Mutating a minibinder against FlgB

The target is the flagellar basal-body rod protein FlgB.

Target sequence: MNTQTQSIFDLAPKRLEWLATRQKVVAENIANADVAGFRAKDIESFASYLDSAAMTGVLPTAEVTEAKVNWSEDMSGNNVVLEEQIMEANATAGQFKIAANLYRKAHDMLQTVSGRR

Starting minibinder: MSIDERLDEIERRLGRNPSRRERRELYRELLAVLNEAFREKDLEPPFEDDDEVEEAIESMMSQDPAEVMRRIRELVEIIDEIAALRR

Here is the predicted structure of the unmutated complex.
């Protein structure tokens, strides 16, 4: 369990960057769902990403690797399950919107209290 | 005393028609309560610097006290959700 304190201004860009990368990974999988031999890609967990970002002090790009799931392979060697990727795209977009709205609200409220310049 | 109870106490005291000096002290207490709410969620407090505290107090002095209290309560409510994004 990570007990270190975090600024919301540091956490927000990390969460949004991670979600943006996840969206790109899912979009690539969808775009290649009918390409022979294509292997679905996956992104590291957000927790792993946070650990990496904390060590570097910059906003790193999340690691992307081939997905380890092989059961869905079609006759062409493609293992993309399109319905699952579409569901993941929708979930990722929703999570991005929720996170962005929460951070925007928190930022605006803090600015109002502190006296915006 | 819970964060909510401390907020209720400050709001009650603001409603007693405090002097300008007393109102400034109540806002200083309000920022301390907000900082503690952030600490409870393992988030860095937003008003650690004396200059930031004084700037925020001056801003709140120029606003309707009821609106200040509403915004602070809303912020306390959403920091739980922000902290949850770390998982």
């Amino acid at each position: 369990m990570n007990t270190q304190t975090q600024s919301i201004f540091d956490l927000a860009p990390k969460r949004l960057e991670w979600l943006a990368t996840r969206q790109k990974v899912v979009a690539e999988n969808i775009a290649n769902a009918d390409v022979a031999g294509f292997r679905a890609k996956d992104i590291e967990s957000f927790a792993s990403y946070l650990d990496s970002a904390a060590m570097t002090g910059v906003l790193p790009t999340a690691e992307v690797t081939e997905a380890k799931v092989n059961w869905s392979e079609d006759m062409s060697g493609n293992n993309v399950v399109l319905e699952e990727q579409i569901m993941e795209a929708n979930a990722t977009a929703g999570q991005f919107k929720i996170a962005a709205n929460l951070y925007r609200k928190a930022h605006d409220m803090l600015q109002t209290v502190s006296g915006r310049r | 005393m819970s964060i909510d109870e401390r907020l209720d106490e400050i709001e009650r005291r603001l409603g007693r028609n405090p002097s300008r000096r007393e109102r400034r002290e109540l806002y200083r207490e309000l920022l301390a309560v907000l900082n503690e709410a952030f600490r409870e969620k393992d988030l860095e407090p937003p008003f650690e610097d004396d200059d930031e505290v004084e700037e925020a107090i001056e801003s709140m002095m120029s606003q309707d006290p009821a609106e200040v209290m509403r915004r602070i309560r809303e912020l306390v409510e959403i920091i739980d959700e922000i902290a949850a994004l770390r998982r």

Every structure here, and every verdict on whether binding rises, falls or holds, is computed rather than measured.

Variant 1. We begin with I72→S and L85→A, both in the binder's fourth helix, and predicted affinity falls sharply. I72 normally meets target V113, while L85 covers target A99 and Y103. The variant cannot be placed reliably on FlgB, plausibly because both patches lose hydrophobic bulk. The starting sequence remains our working design.

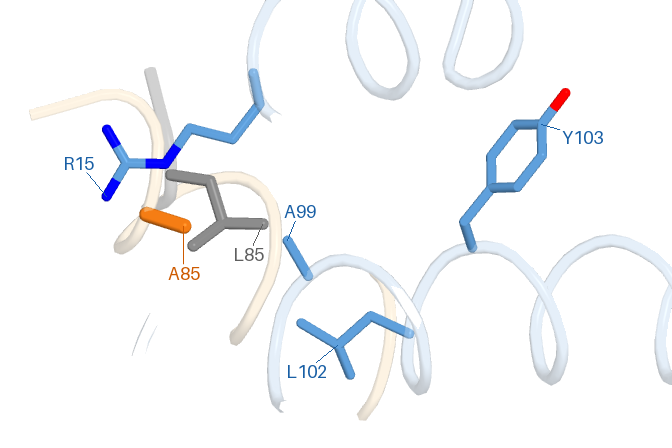
L85→A near target R15, A99, L102 and Y103, with the old side chain gray, the new one orange and target residues blue. Dashes in these pictures mark polar contacts in a single prediction; a bond that most other predictions lack is treated as absent in the text.

Variant 2. With F38→L in helix 2 and I82→V in helix 4, computed binding goes far down. Both original residues touch target I8; F38 also reaches target L110, and I82 target L102 and Y103. No dependable complex emerges, suggesting that size matters as well as hydrophobicity at one or both positions.

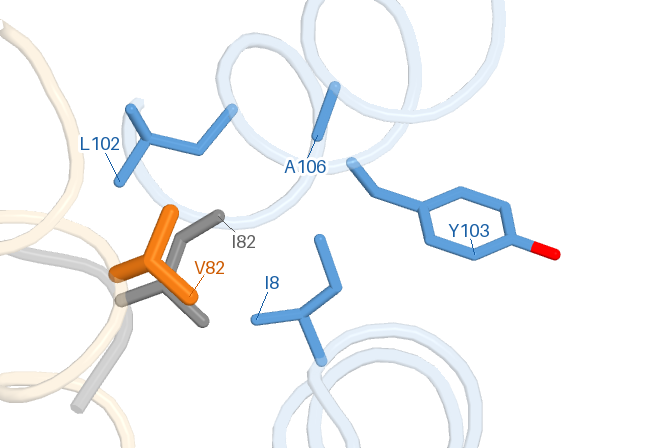
I82→V beside target I8, L102 and Y103.

Variant 3. Next come L43→F in a loop and E55→R in helix 3, and predicted affinity rises. Where L43 meets only target I8, F43 spans Q6, I8 and L11. Position 55 stays peripheral, and binder E44 loses target S7. The ring's wider reach is the likelier cause, though it is not tested alone. Both mutations enter the working design.

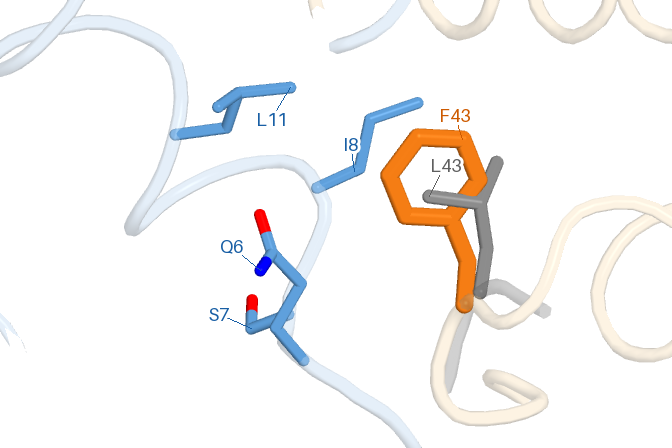
L43→F beside target Q6, I8 and L11.

Variant 4. I78→F and R86→G, in helix 4, send predicted affinity steeply down. I78 lies against target L102, K105, A106 and M109, and R86 against target L11 and L50. The new binding geometry is uncertain. A ring might crowd the first site, while glycine removes a side chain and may fray the helix end.

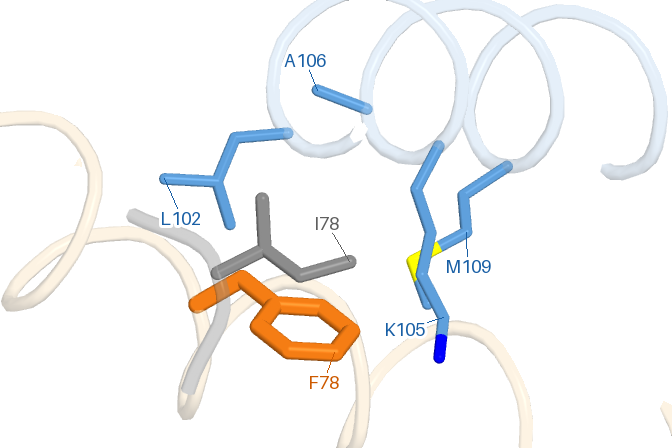
I78→F among target L102, K105, A106 and M109.

Variant 5. Pairing E44→V in the loop with I82→K lowers computed binding greatly. E44 touches target T5 and shares a backbone hydrogen bond with target Q6. The variant has no trustworthy placement, but lysine is the natural suspect: burying a charge among target I8, L102 and Y103 should be costly.

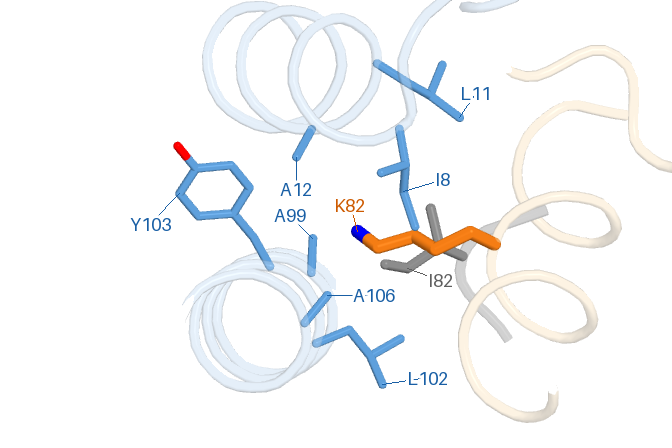
I82→K among target I8, L102 and Y103.

Variant 6. The loop mutations D42→G and E44→L leave predicted affinity about level. G42 loses the aspartate's backbone hydrogen bond to target Q6 and only grazes that region, while L44 keeps its own bond to Q6. Main-chain bonds need no particular side chain, which may explain the tolerance at 44. Neither mutation is kept.

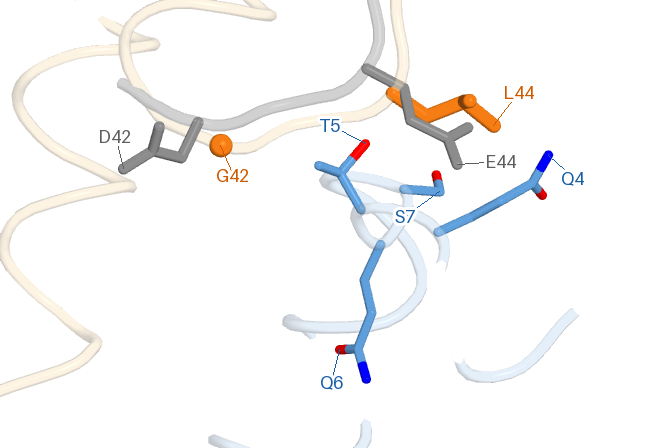
D42→G and E44→L alongside target T5, Q6 and S7.

Variant 7. For E44→L with the loop mutation F47→N, computed binding is essentially unchanged. F47 rests on target L110, V113 and S114; N47 instead hydrogen-bonds to the backbone of target V113 and G115. Binder P46 and R55 add hydrogen bonds to the target's tail, perhaps offsetting packing lost by binder F38, A56 and L75. The working design stands.

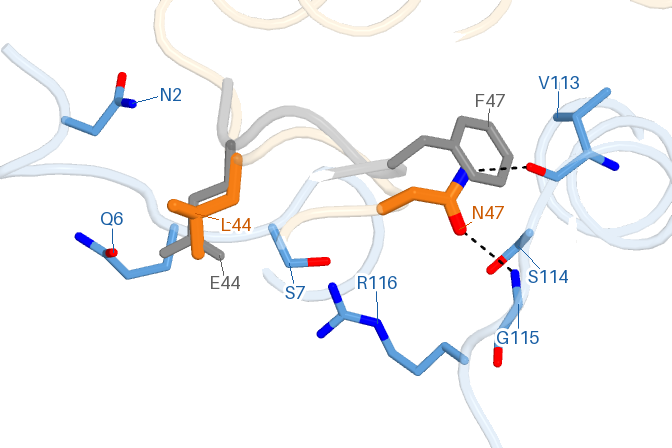
E44→L and F47→N with target Q6, V113 and G115.

Variant 8. Predicted affinity falls with F47→Y and, in helix 4, I79→T. Tyrosine keeps the ring's contacts and adds a hydrogen bond to the backbone of target L110, while position 79 still only brushes target I8. However, binder I78 loses target L102 and M109, which may outweigh the new bond.

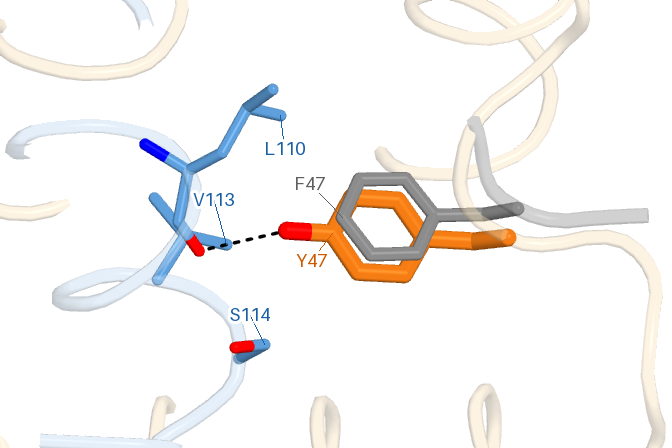
F47→Y against target L110, V113 and S114.

Variant 9. Now we combine I78→F with L85→F, and computed binding drops sharply. Two rings replace the aliphatic side chains facing the target helix from A99 to M109, and no convincing arrangement results. This second setback involving F78 hints at crowding there, although neither variant isolates it.

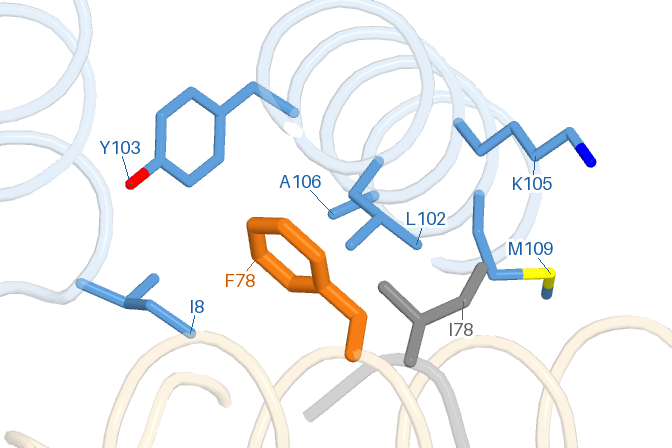
I78→F near target L102, K105, A106 and M109.

Variant 10. After D42→S and R86→F, predicted affinity goes down. S42 preserves the backbone bond to target Q6. F86 keeps target L11 and trades L50 for R15 and F46. Across the interface, binder F47 and A56 both lose target V113, so the local gain may come at a distant cost.

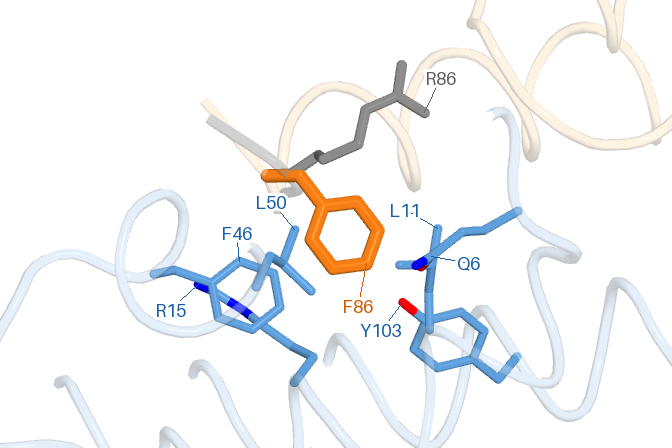
R86→F near target L11, R15, F46 and L50.

Variant 11. F47→L, with A56→V in helix 3, brings a large fall in computed binding. Both original residues contact target V113, and the variant finds no reliable fit. Since asparagine is tolerated at 47 in variant 7, losing the ring seems an incomplete explanation. Branched valine may be too bulky at 56.

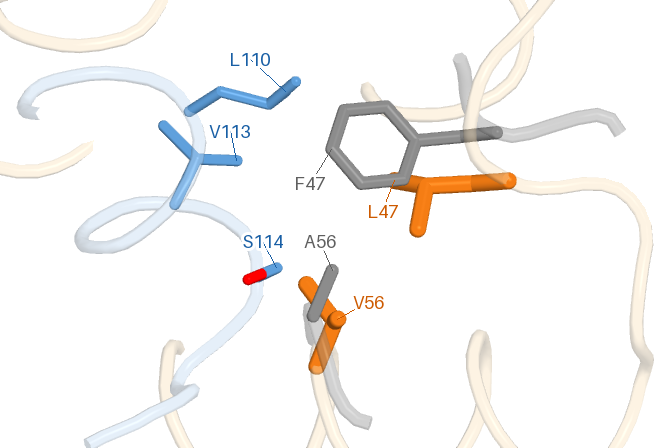
F47→L and A56→V around target L110, V113 and S114.

Variant 12. With F38→Y and F43→M, predicted affinity falls steeply. These two phenylalanines share target I8, and without them the modelled complex is unreliable. Tyrosine may push a hydroxyl into nonpolar surroundings, while flexible methionine lacks the flat face that F43 offers to target I8 and L11.

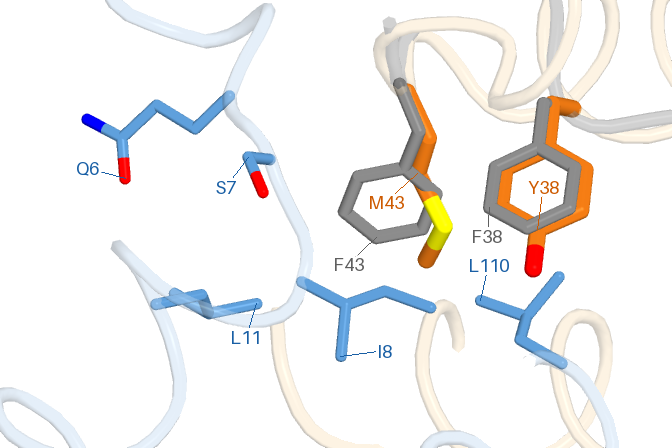
F38→Y and F43→M with target I8, L11 and L110.

Variant 13. Here helix 4 takes R71→L and L85→F, and computed binding goes up. L71 keeps target T112 and adds M109. F85 keeps target A99 and exchanges Y103 for R15 and L102. Either could improve nonpolar packing, and both join the working design. That F85 fits here also points to F78 as the trouble in variant 9.

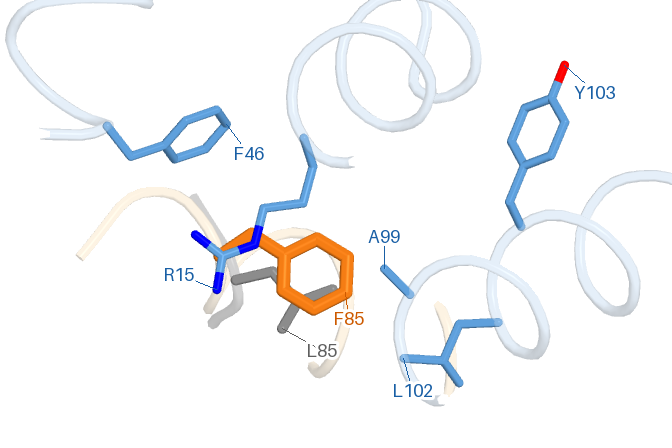
L85→F among target R15, A99, L102 and Y103.

Variant 14. F43→W together with F85→V makes predicted affinity plunge. In the working design, F43 covers target I8 and L11, and F85 covers target R15, A99 and L102. The variant's placement is doubtful, so we can only infer that tryptophan is too large, valine too small, or both.

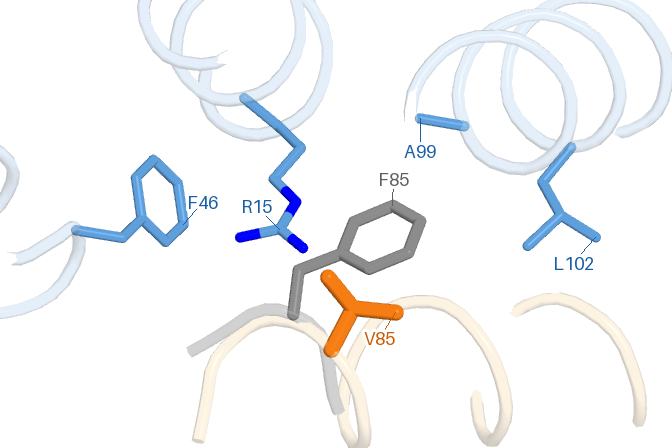
F85→V, laid onto the earlier design's pose, near target R15, A99 and L102.

Variant 15. Computed binding goes down with L34→M in helix 2 and R55→T. Methionine turns a marginal contact with target L110 into a fuller one. T55 still skims target S114 but no longer R116, and binder A56 gains target S114. These contacts do not explain the decline.

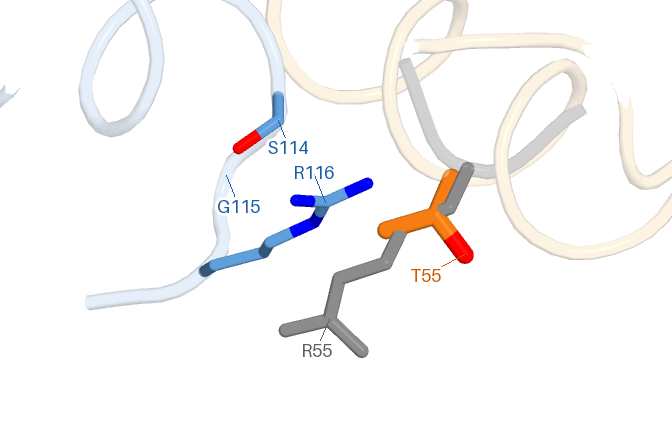
R55→T near target S114, G115 and R116.

Variant 16. When we make F43→R and R55→H, predicted affinity falls a long way. No credible bound structure is found. Because R55 only skirts target S114 and R116, the likelier problem is a charged arginine facing hydrophobic target I8 and L11.

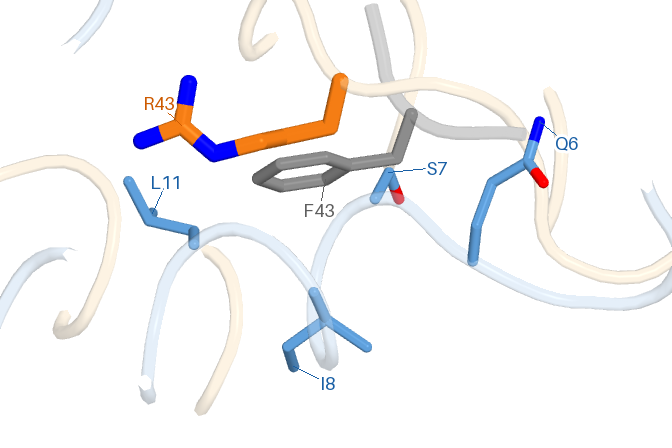
F43→R beside target Q6, I8 and L11.

Variant 17. The neighboring mutations F85→H and R86→W drive computed binding far down. H85 replaces the phenylalanine's packing with a backbone hydrogen bond to target R15. W86 leaves target L50 and spreads over L11, A12, R15 and A99. Meanwhile binder F38 loses target L110 and binder I82 loses target I8, suggesting that the new pair disturbs the hydrophobic center.

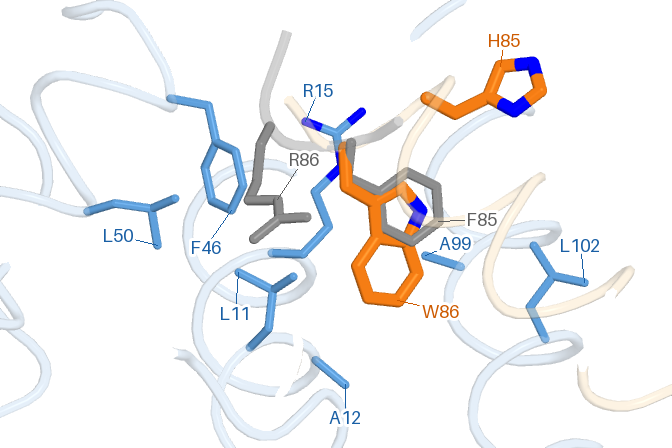
F85→H and R86→W with target L11, A12, R15 and A99.

Variant 18. With E44→K and L71→I, predicted affinity rises. K44 retains the backbone bond to target Q6 and shifts its packing from target Q6 and S7 to T5. I71 keeps target M109 and T112, while binder I78 loses target A106 and M109. The contacts offer no clear reason for the gain. Both mutations are carried forward.

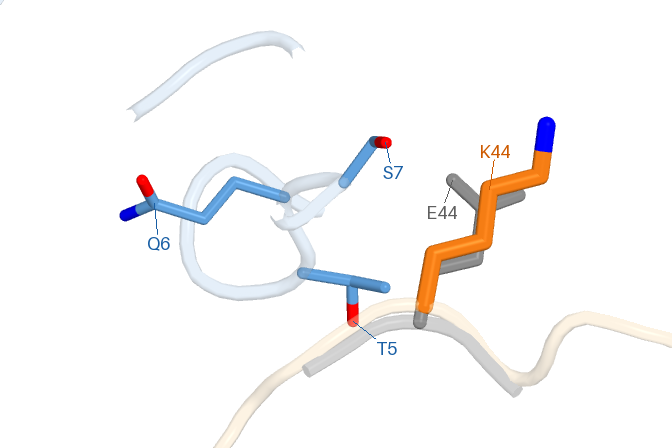
E44→K alongside target T5, Q6 and S7.

Variant 19. We combine E36→Q in helix 2, Q63→Y in a loop, and I79→V and E81→Q in helix 4, and computed binding goes up. Y63 lies against target T112, replacing a hydrogen bond to its backbone. Q81 still meets target L102, and neither Q36 nor V79 has a lasting contact. Binder S59, I71 and L75 lose target G115, T112 and A106, respectively. Aromatic packing or the removal of charge beside L102 may help, but we cannot separate them. All four are kept.

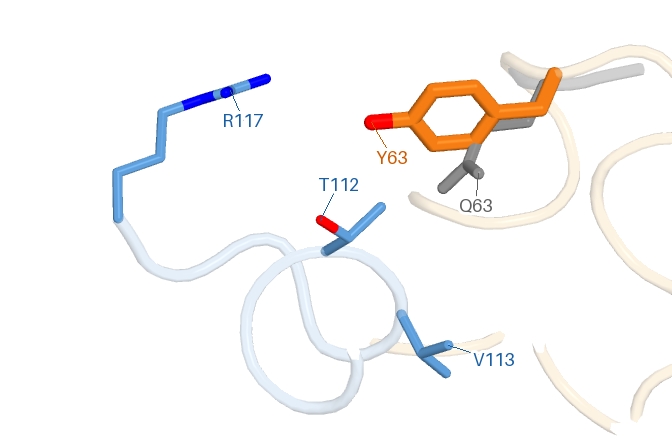
Q63→Y near target T112, V113 and R117.

This last variant is the best overall, with predicted affinity far above the start and a confidently modelled interface. It carries E36→Q, L43→F, E44→K, E55→R, Q63→Y, R71→I, I79→V, E81→Q and L85→F.

Final sequence: MSIDERLDEIERRLGRNPSRRERRELYRELLAVLNQAFREKDFKPPFEDDDEVERAIESMMSYDPAEVMRIIRELVEIVDQIAAFRR

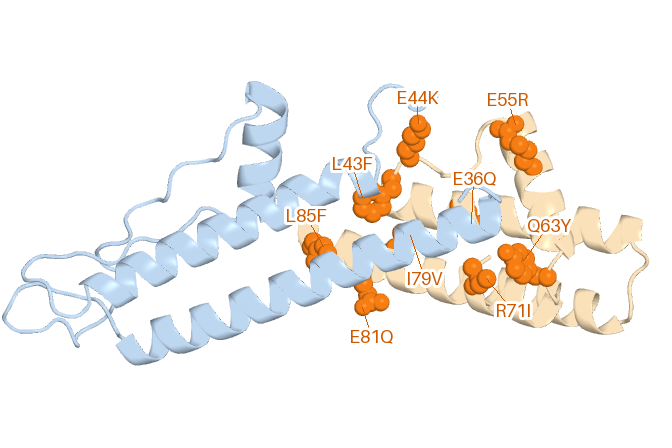
The final complex, with the target pale blue, the binder pale orange and side chains that differ from the start as orange spheres.

So what does FlgB want from a binder? The predictions favor a closely fitted hydrophobic surface. Binder F38, F43 and I82 gather around target I8, while binder I71, L75, I78 and F85 follow the target helix from A99 to L110, and binder R86 meets target L11 and L50. Binder F47, A56 and M60 surround target V113. The favored combinations have phenylalanine at 43 and 85, an aliphatic residue at 71 and tyrosine at 63.

Polar contacts complete the model: binder 44 bonds through its backbone to target Q6, binder S59 bonds to the backbone of target T112 and V113, and binder E74 forms a salt bridge with target K105. Position 44 accepts varied side chains, and 47 can trade packing for hydrogen bonds.

Since the mutations always come in groups, the cautions are inferences. The predictions disfavor charge at 43 or 82, small or polar residues at 85, extra bulk at 56 or 78, and replacing F38 or R86. They also caution against gaining one new contact at the expense of packing elsewhere.